Student: The target is GTP-dependent dephospho-CoA kinase from a Candidatus Bathyarchaeota archaeon, and the binder is a 93-residue minibinder.

Target sequence: MIEILILTPELRRKLKEPLGILIEGSFEETSREISRMMRRKRPVKLIAVGDQVSKNMLEHGIPLDVSIIDQKIMRKVTSPVNFKAENIFRTRNPAGTITDESWKTVERAINSHGKSKVIVDGEEDLLTLVAVLSAPNGSIVIYGQPKRGVVIIEVNEKVKQRFQEIIKEMKRWKTGSSVLEAH

Starting binder: SDGPRLDEEEYEDARLEILSAFLDALSAAETEEQAQAAHDAYIYLQADAIARLRGTTLDEGREYVREQPGNFGYDRTVLDVVMAALRERARRQ

Backbone model:
Amino acid sequence: MIEILILTPELRRKLKEPLGILIEGSFEETSREISRMMRRKRPVKLIAVGDQVSKNMLEHGIPLDVSIIDQKIMRKVTSPVNFKAENIFRTRNPAGTITDESWKTVERAINSHGKSKVIVDGEEDLLTLVAVLSAPNGSIVIYGQPKRGVVIIEVNEKVKQRFQEIIKEMKRWKTGSSVLEAH
Amino acid sequence: SDGPRLDEEEYEDARLEILSAFLDALSAAETEEQAQAAHDAYIYLQADAIARLRGTTLDEGREYVREQPGNFGYDRTVLDVVMAALRERARRQ
Repeated sequence: MIEILILTPELRRKLKEPLGILIEGSFEETSREISRMMRRKRPVKLIAVGDQVSKNMLEHGIPLDVSIIDQKIMRKVTSPVNFKAENIFRTRNPAGTITDESWKTVERAINSHGKSKVIVDGEEDLLTLVAVLSAPNGSIVIYGQPKRGVVIIEVNEKVKQRFQEIIKEMKRWKTGSSVLEAH
Repeated sequence: SDGPRLDEEEYEDARLEILSAFLDALSAAETEEQAQAAHDAYIYLQADAIARLRGTTLDEGREYVREQPGNFGYDRTVLDVVMAALRERARRQ
């Protein structure tokens, strides 16, 4: 059975607003602020969603536990420094969706011992929702807000409840005998 | 493409509506031919939408879609599963 969560146009517009605290500024300014925050808060896990934010963390010596990327930026620019991970996961996640495969892959990556990299064929941005829901409380999830800065999501039970409501707003599509069976 | 140009917001809405309509058509398909037709229409509509966003030809839009199977390719997981279910349903009838 395959289940797919599909973004609606209405929900897409709602999700244009930052899902957490927006830190505005250059890559240098936001990375410096994130460094101070990581030293102070000492999150259970630090999870980055997106190529650019992952690259910025690496370049500024901010240790990531999980990186979820589509490699479009890293494929175009060969970097001599790469995020070293004990675990490398690959999944497909078509634009505007969260597939059951990608959900389970992000869960496994977050729950694995050591550092994990998730390489997404498709788009990784909606997997921010899965990362928040999968992460232990006390974790931090970060993602880039294009041309504005970085969004910080501190994972706790209230945030998880809010993100569960976002998931409930997505259109659900299921395949298998129940989807195709006549009544 | 013969249709009017799309801006970014119109394209994003269209992309999601085309995807949703494709998956709904797969749920309604009663034969392999209907499921394949739904997939062919999906590929055409996505190619047309991207061509209208970029101001290119339909052929260039088809190339763009083909180059991004992760974003647009549903044939190995969704279409194949639906096709297998339709073959099984036909065998029982």

What site does it occupy?

Tutor: Binder helices 1 and 4 lie across target strands, loops and a helix, where nonpolar patches sit beside charged side chains. Every structure and binding verdict here comes from computation, not measurement. Residues belong to the binder unless we call them the target's.

Student: The first trial is N71Q in helix 4. N71 hydrogen-bonds to the backbone of target A95 and rests against target G122. Does the substitution impair binding?

Tutor: No, predicted binding is left intact. Q71 lies against target A95 and bonds to it backbone to backbone, which may compensate. The start remains our working design, which changes only when a substitution improves on it.

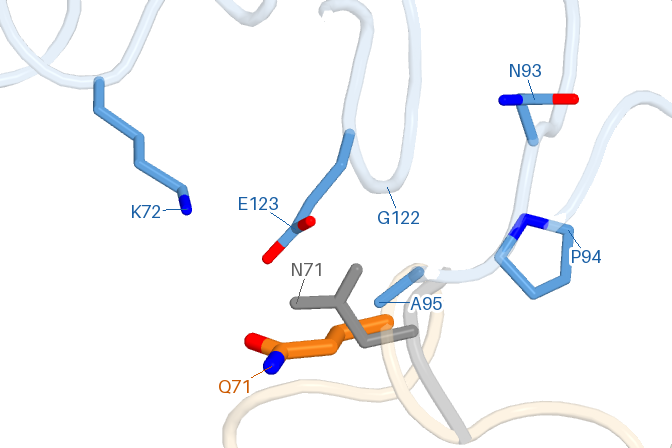
N71Q, with the old side chain gray, the new one orange, and target residues, including A95 and G122, blue. Throughout, dashed lines are the polar contacts of just the one model drawn; only those that persist from model to model count as bonds in the text.

Student: S20, in helix 1, hydrogen-bonds to target K171. Should S20N bind worse than the working design?

Tutor: Yes, it is predicted to bind worse. N20 keeps the bond and also presses against that lysine, so the contacts do not explain the decline. Perhaps the larger amide fits less comfortably.

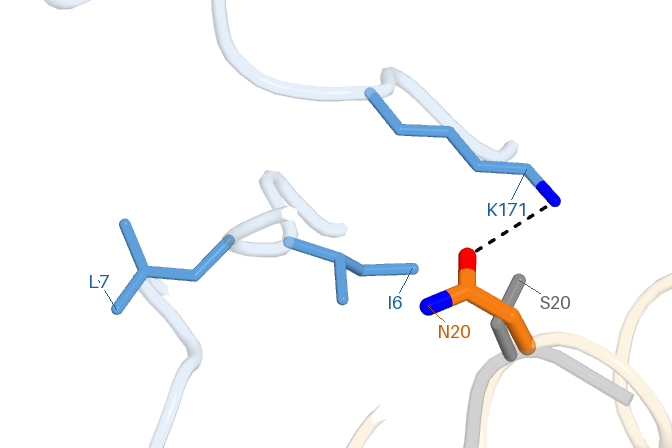
S20N with target I6, L7 and K171.

Student: L23, in helix 1, nestles against target I6 and W173, with a backbone hydrogen bond to the latter. Describe the consequence of L23N.

Tutor: Decline, and the predicted loss is large. The variant cannot be placed reliably on the target. A polar amide probably cannot replace leucine against these nonpolar side chains.

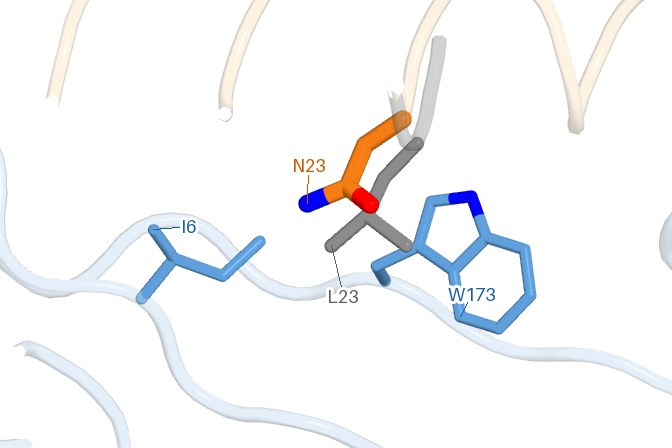
L23N overlaid on the earlier design's pose, with target I6 and W173.

Student: Further along helix 1, L26 only grazes target W173 and L180. Can you tell me whether L26Y damages the interface?

Tutor: Yes, binding is expected to suffer. Y26 finds no stable contact with the target. Its larger ring may fit poorly where leucine sits, though such faint contacts leave the cause uncertain.

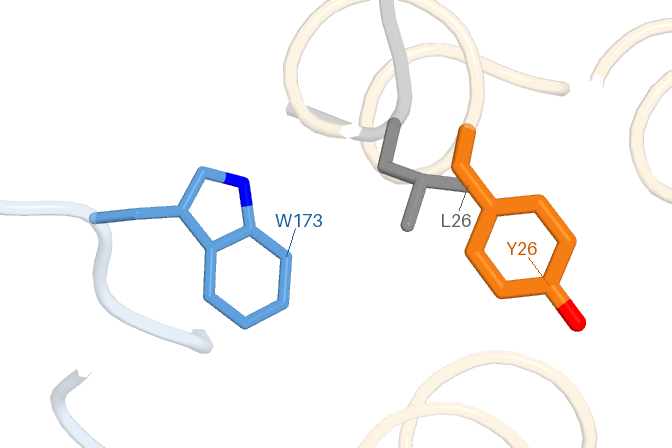
L26Y with target W173.

Student: V82, in helix 4, brushes target W173, T175 and L180. Does V82I impair binding?

Tutor: No, modelled binding is essentially unchanged. I82 skims target W173 and V179, so there seems to be room for the extra carbon. Elsewhere, R89 gains a hydrogen bond to the backbone of target S178, while L16 loses contact with target G96.

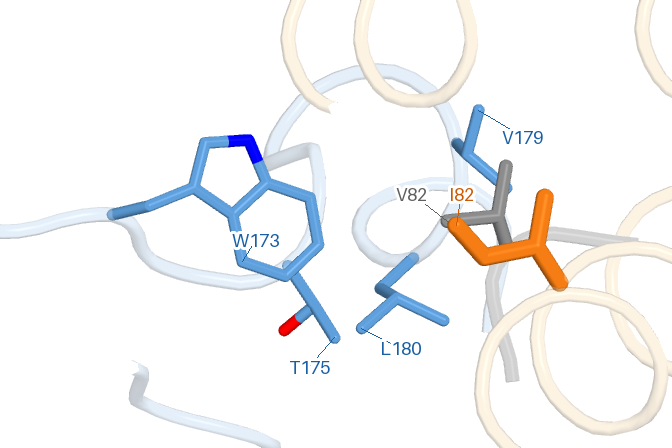
V82I with target W173, T175, V179 and L180.

Student: G70, in helix 4, lightly touches target N93, P94, D121 and G122. Should G70S bind worse?

Tutor: No, the prediction is about the same. S70 meets target D121 and hydrogen-bonds to it, while L16 again loses target G96. The new bond may merely replace one with water.

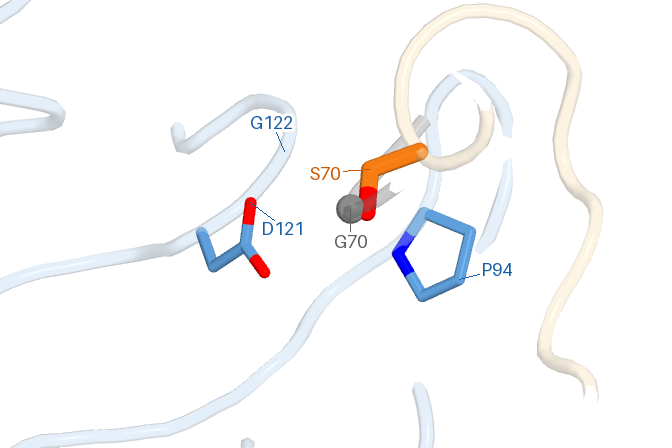
G70S with target P94, D121 and G122.

Student: A85, in helix 4, makes marginal contact with target L180. What does A85E bring?

Tutor: Improvement, by prediction, so A85E joins the working design. E85 only grazes target T175 and G176, which does not clearly explain the gain. A longer, polar side chain may suit that loop's hydroxyl and backbone groups.

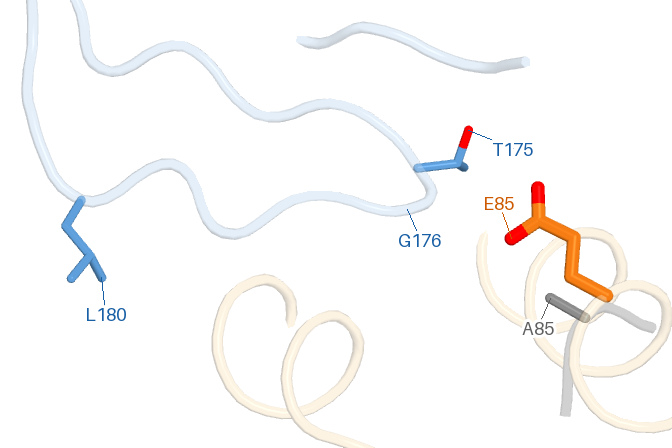
A85E with target T175, G176 and L180.

Student: With E85 in place, G70 still skims target N93, P94, D121 and G122. Does G70S damage this interface?

Tutor: No, predicted binding holds. S70 again touches and hydrogen-bonds to target D121 without evident benefit, so glycine stays. An added hydrogen bond need not make a better design.

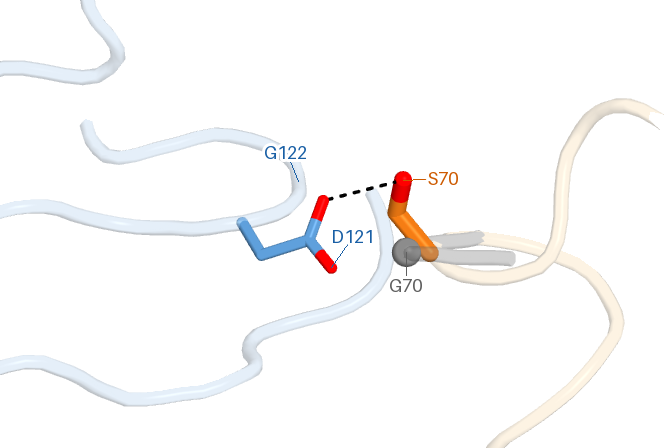
G70S with target D121 and G122.

Student: R15, in helix 1, now leans on target A95 and hydrogen-bonds to its backbone. Does R15H impair binding?

Tutor: No, computed binding is intact. H15 preserves both interactions, which may be why. L16 gains contact with target P9, and N71 trades its hydrogen bond with target A95 for one with target K72.

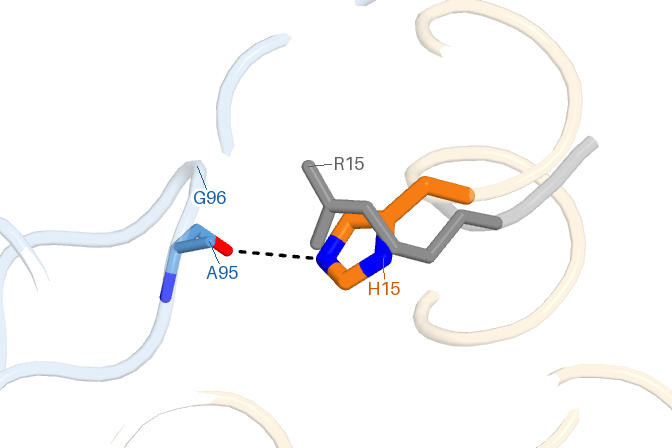
R15H with target A95 and G96.

Student: D24, in helix 1, forms a salt bridge with target K171. Should D24Y bind worse than the working design?

Tutor: Yes, it is predicted to bind far worse, and no dependable bound arrangement emerges. Tyrosine both removes the charge and adds a bulky ring, and this trial alone cannot separate those effects.

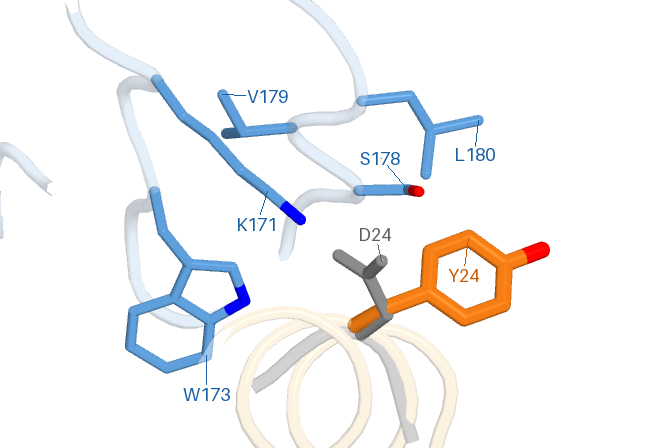
D24Y overlaid on the earlier design's pose, with target K171, W173 and V179.

Student: Back to G70 and its faint contacts around target P94 and D121. What is the consequence of G70I?

Tutor: None, as predicted binding goes. I70 rests against target R92, P94 and D121. L16 and E17 gain contact with target P9, and N71 with target A95. However, R15, L16 and Y74 lose their packing against target A95, G96 and R92, respectively. The gains and losses may cancel.

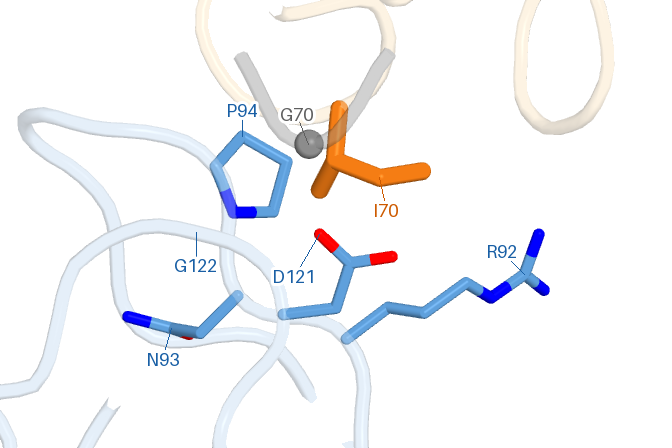
G70I with target R92, P94 and D121.

Student: D75, in helix 4, has no consistent contact with the target. Can you tell me whether D75F damages the interface?

Tutor: No, it is expected to benefit binding. F75 settles against target P94. Aromatic rings pair well with proline, so burying that nonpolar surface is a plausible reason. The working design now carries A85E and D75F.

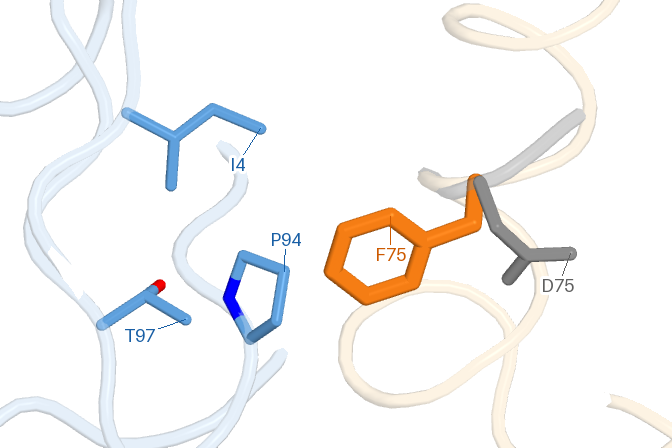
D75F with target I4, P94 and T97.

Student: S27, in helix 1, hydrogen-bonds to target W173. Does S27D impair binding?

Tutor: No, predicted binding is preserved. D27 keeps the bond and lies against the tryptophan, suggesting that either small polar residue serves. R15 loses its hydrogen bond to the backbone of target A95.

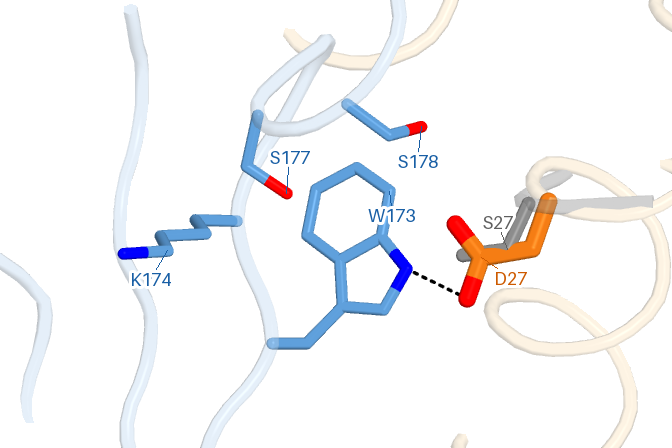
S27D with target W173, K174, S177 and S178.

Student: E30 sits in a loop, just reaching target L180. Should E30D bind worse?

Tutor: No, it is modelled to bind about equally well. The shorter D30 has no lasting target contact, so the original touch probably contributes little.

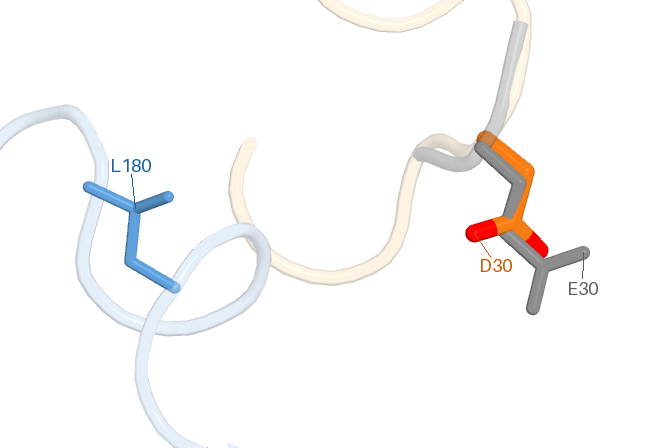
E30D with target L180.

Student: Q68, also in a loop, makes no stable target contact. Give me a verdict on the effect of Q68N.

Tutor: None, according to the prediction. N68 is likewise unengaged, which probably explains the tolerance, although V82 loses contact with target W173.

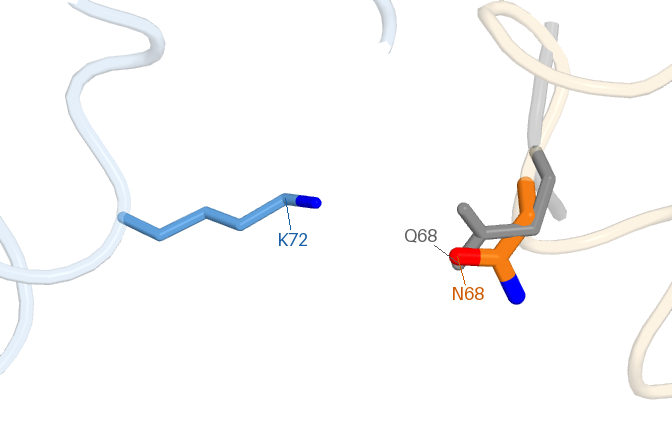
Q68N with target K72.

Student: Return to D24 and its salt bridge with target K171. Does D24N damage the interface?

Tutor: No, binding is expected to hold. N24 has no persistent target contact, and R15 lets go of target A95. The salt bridge thus seems dispensable, at least with F75 present. That points to bulk, more than lost charge, as the trouble with D24Y.

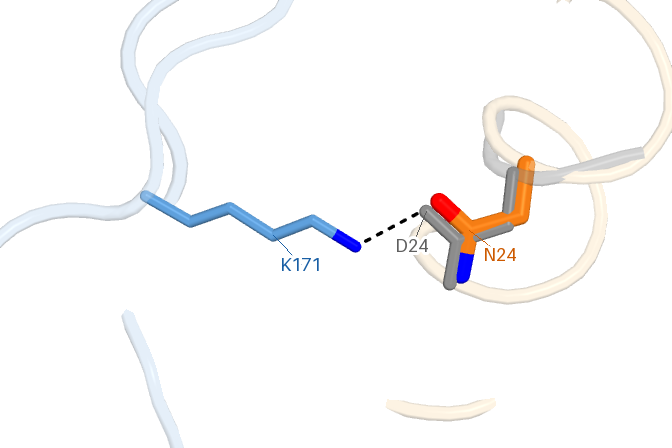
D24N with target K171.

Student: In the working design, R15 still touches target A95 and bonds to its backbone. Does R15Y impair binding?

Tutor: No, computed binding stays about level. Y15 retains both interactions, as histidine does, so arginine's charge appears unnecessary. New salt bridges link E9 to target R13, and E12 to target R12 and K16, without a clear benefit.

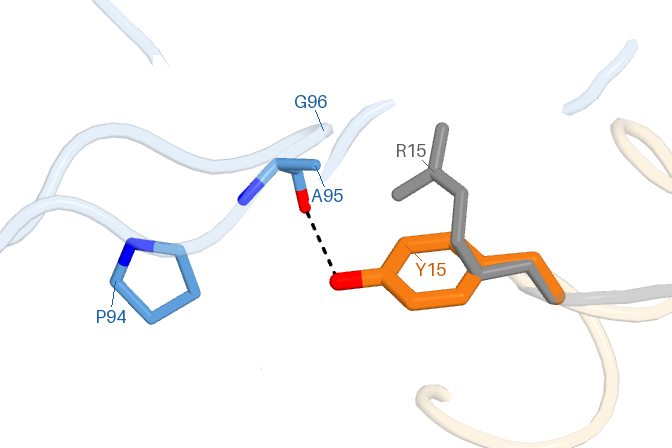
R15Y with target P94, A95 and G96.

Student: Which design comes out best overall?

Tutor: The one carrying A85E and D75F, which is predicted to bind far better than the start.

Final binder: SDGPRLDEEEYEDARLEILSAFLDALSAAETEEQAQAAHDAYIYLQADAIARLRGTTLDEGREYVREQPGNFGYFRTVLDVVMAELRERARRQ

Its interface is modelled with confidence. F75 lies on target P94, and in this structure E85 hydrogen-bonds to target T175 and the backbone of target G176, a possible explanation for its benefit.

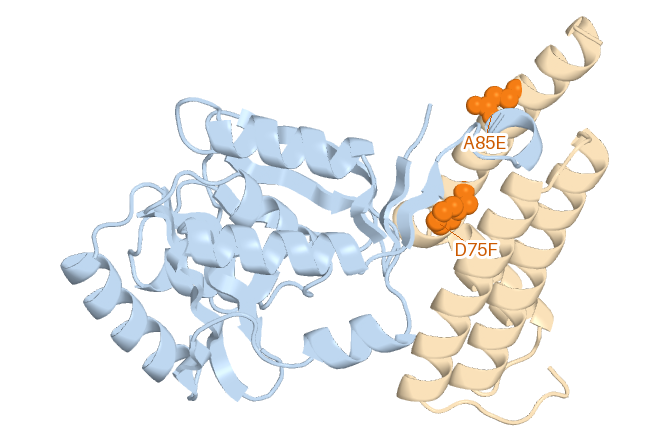
The final complex, with the target pale blue, the binder pale orange, and the D75F and A85E side chains as orange spheres.

Student: So what does this target want from a binder?

Tutor: On helix 1, the predictions favor leucine at 23 against target I6 and W173, serine at 20 beside target K171, and leucine at 26. Position 24 accepts aspartate or asparagine, and 27 serine or aspartate. The modelled interface also pairs acidic E9 and D13 with the basic patch of target R12, R13 and K16, and draws nonpolar contacts from L16, L19, Y74, V78 and V81, though no trial tests those positions.

On helix 4, the predictions favor phenylalanine at 75 against target P94 and glutamate at 85 near target T175 and G176. The substitutions tried at 15, 30, 68, 70, 71 and 82 make little difference, even when they add contacts. The ones to avoid are a polar asparagine at 23 and a bulky tyrosine at 24, followed by asparagine at 20 and tyrosine at 26.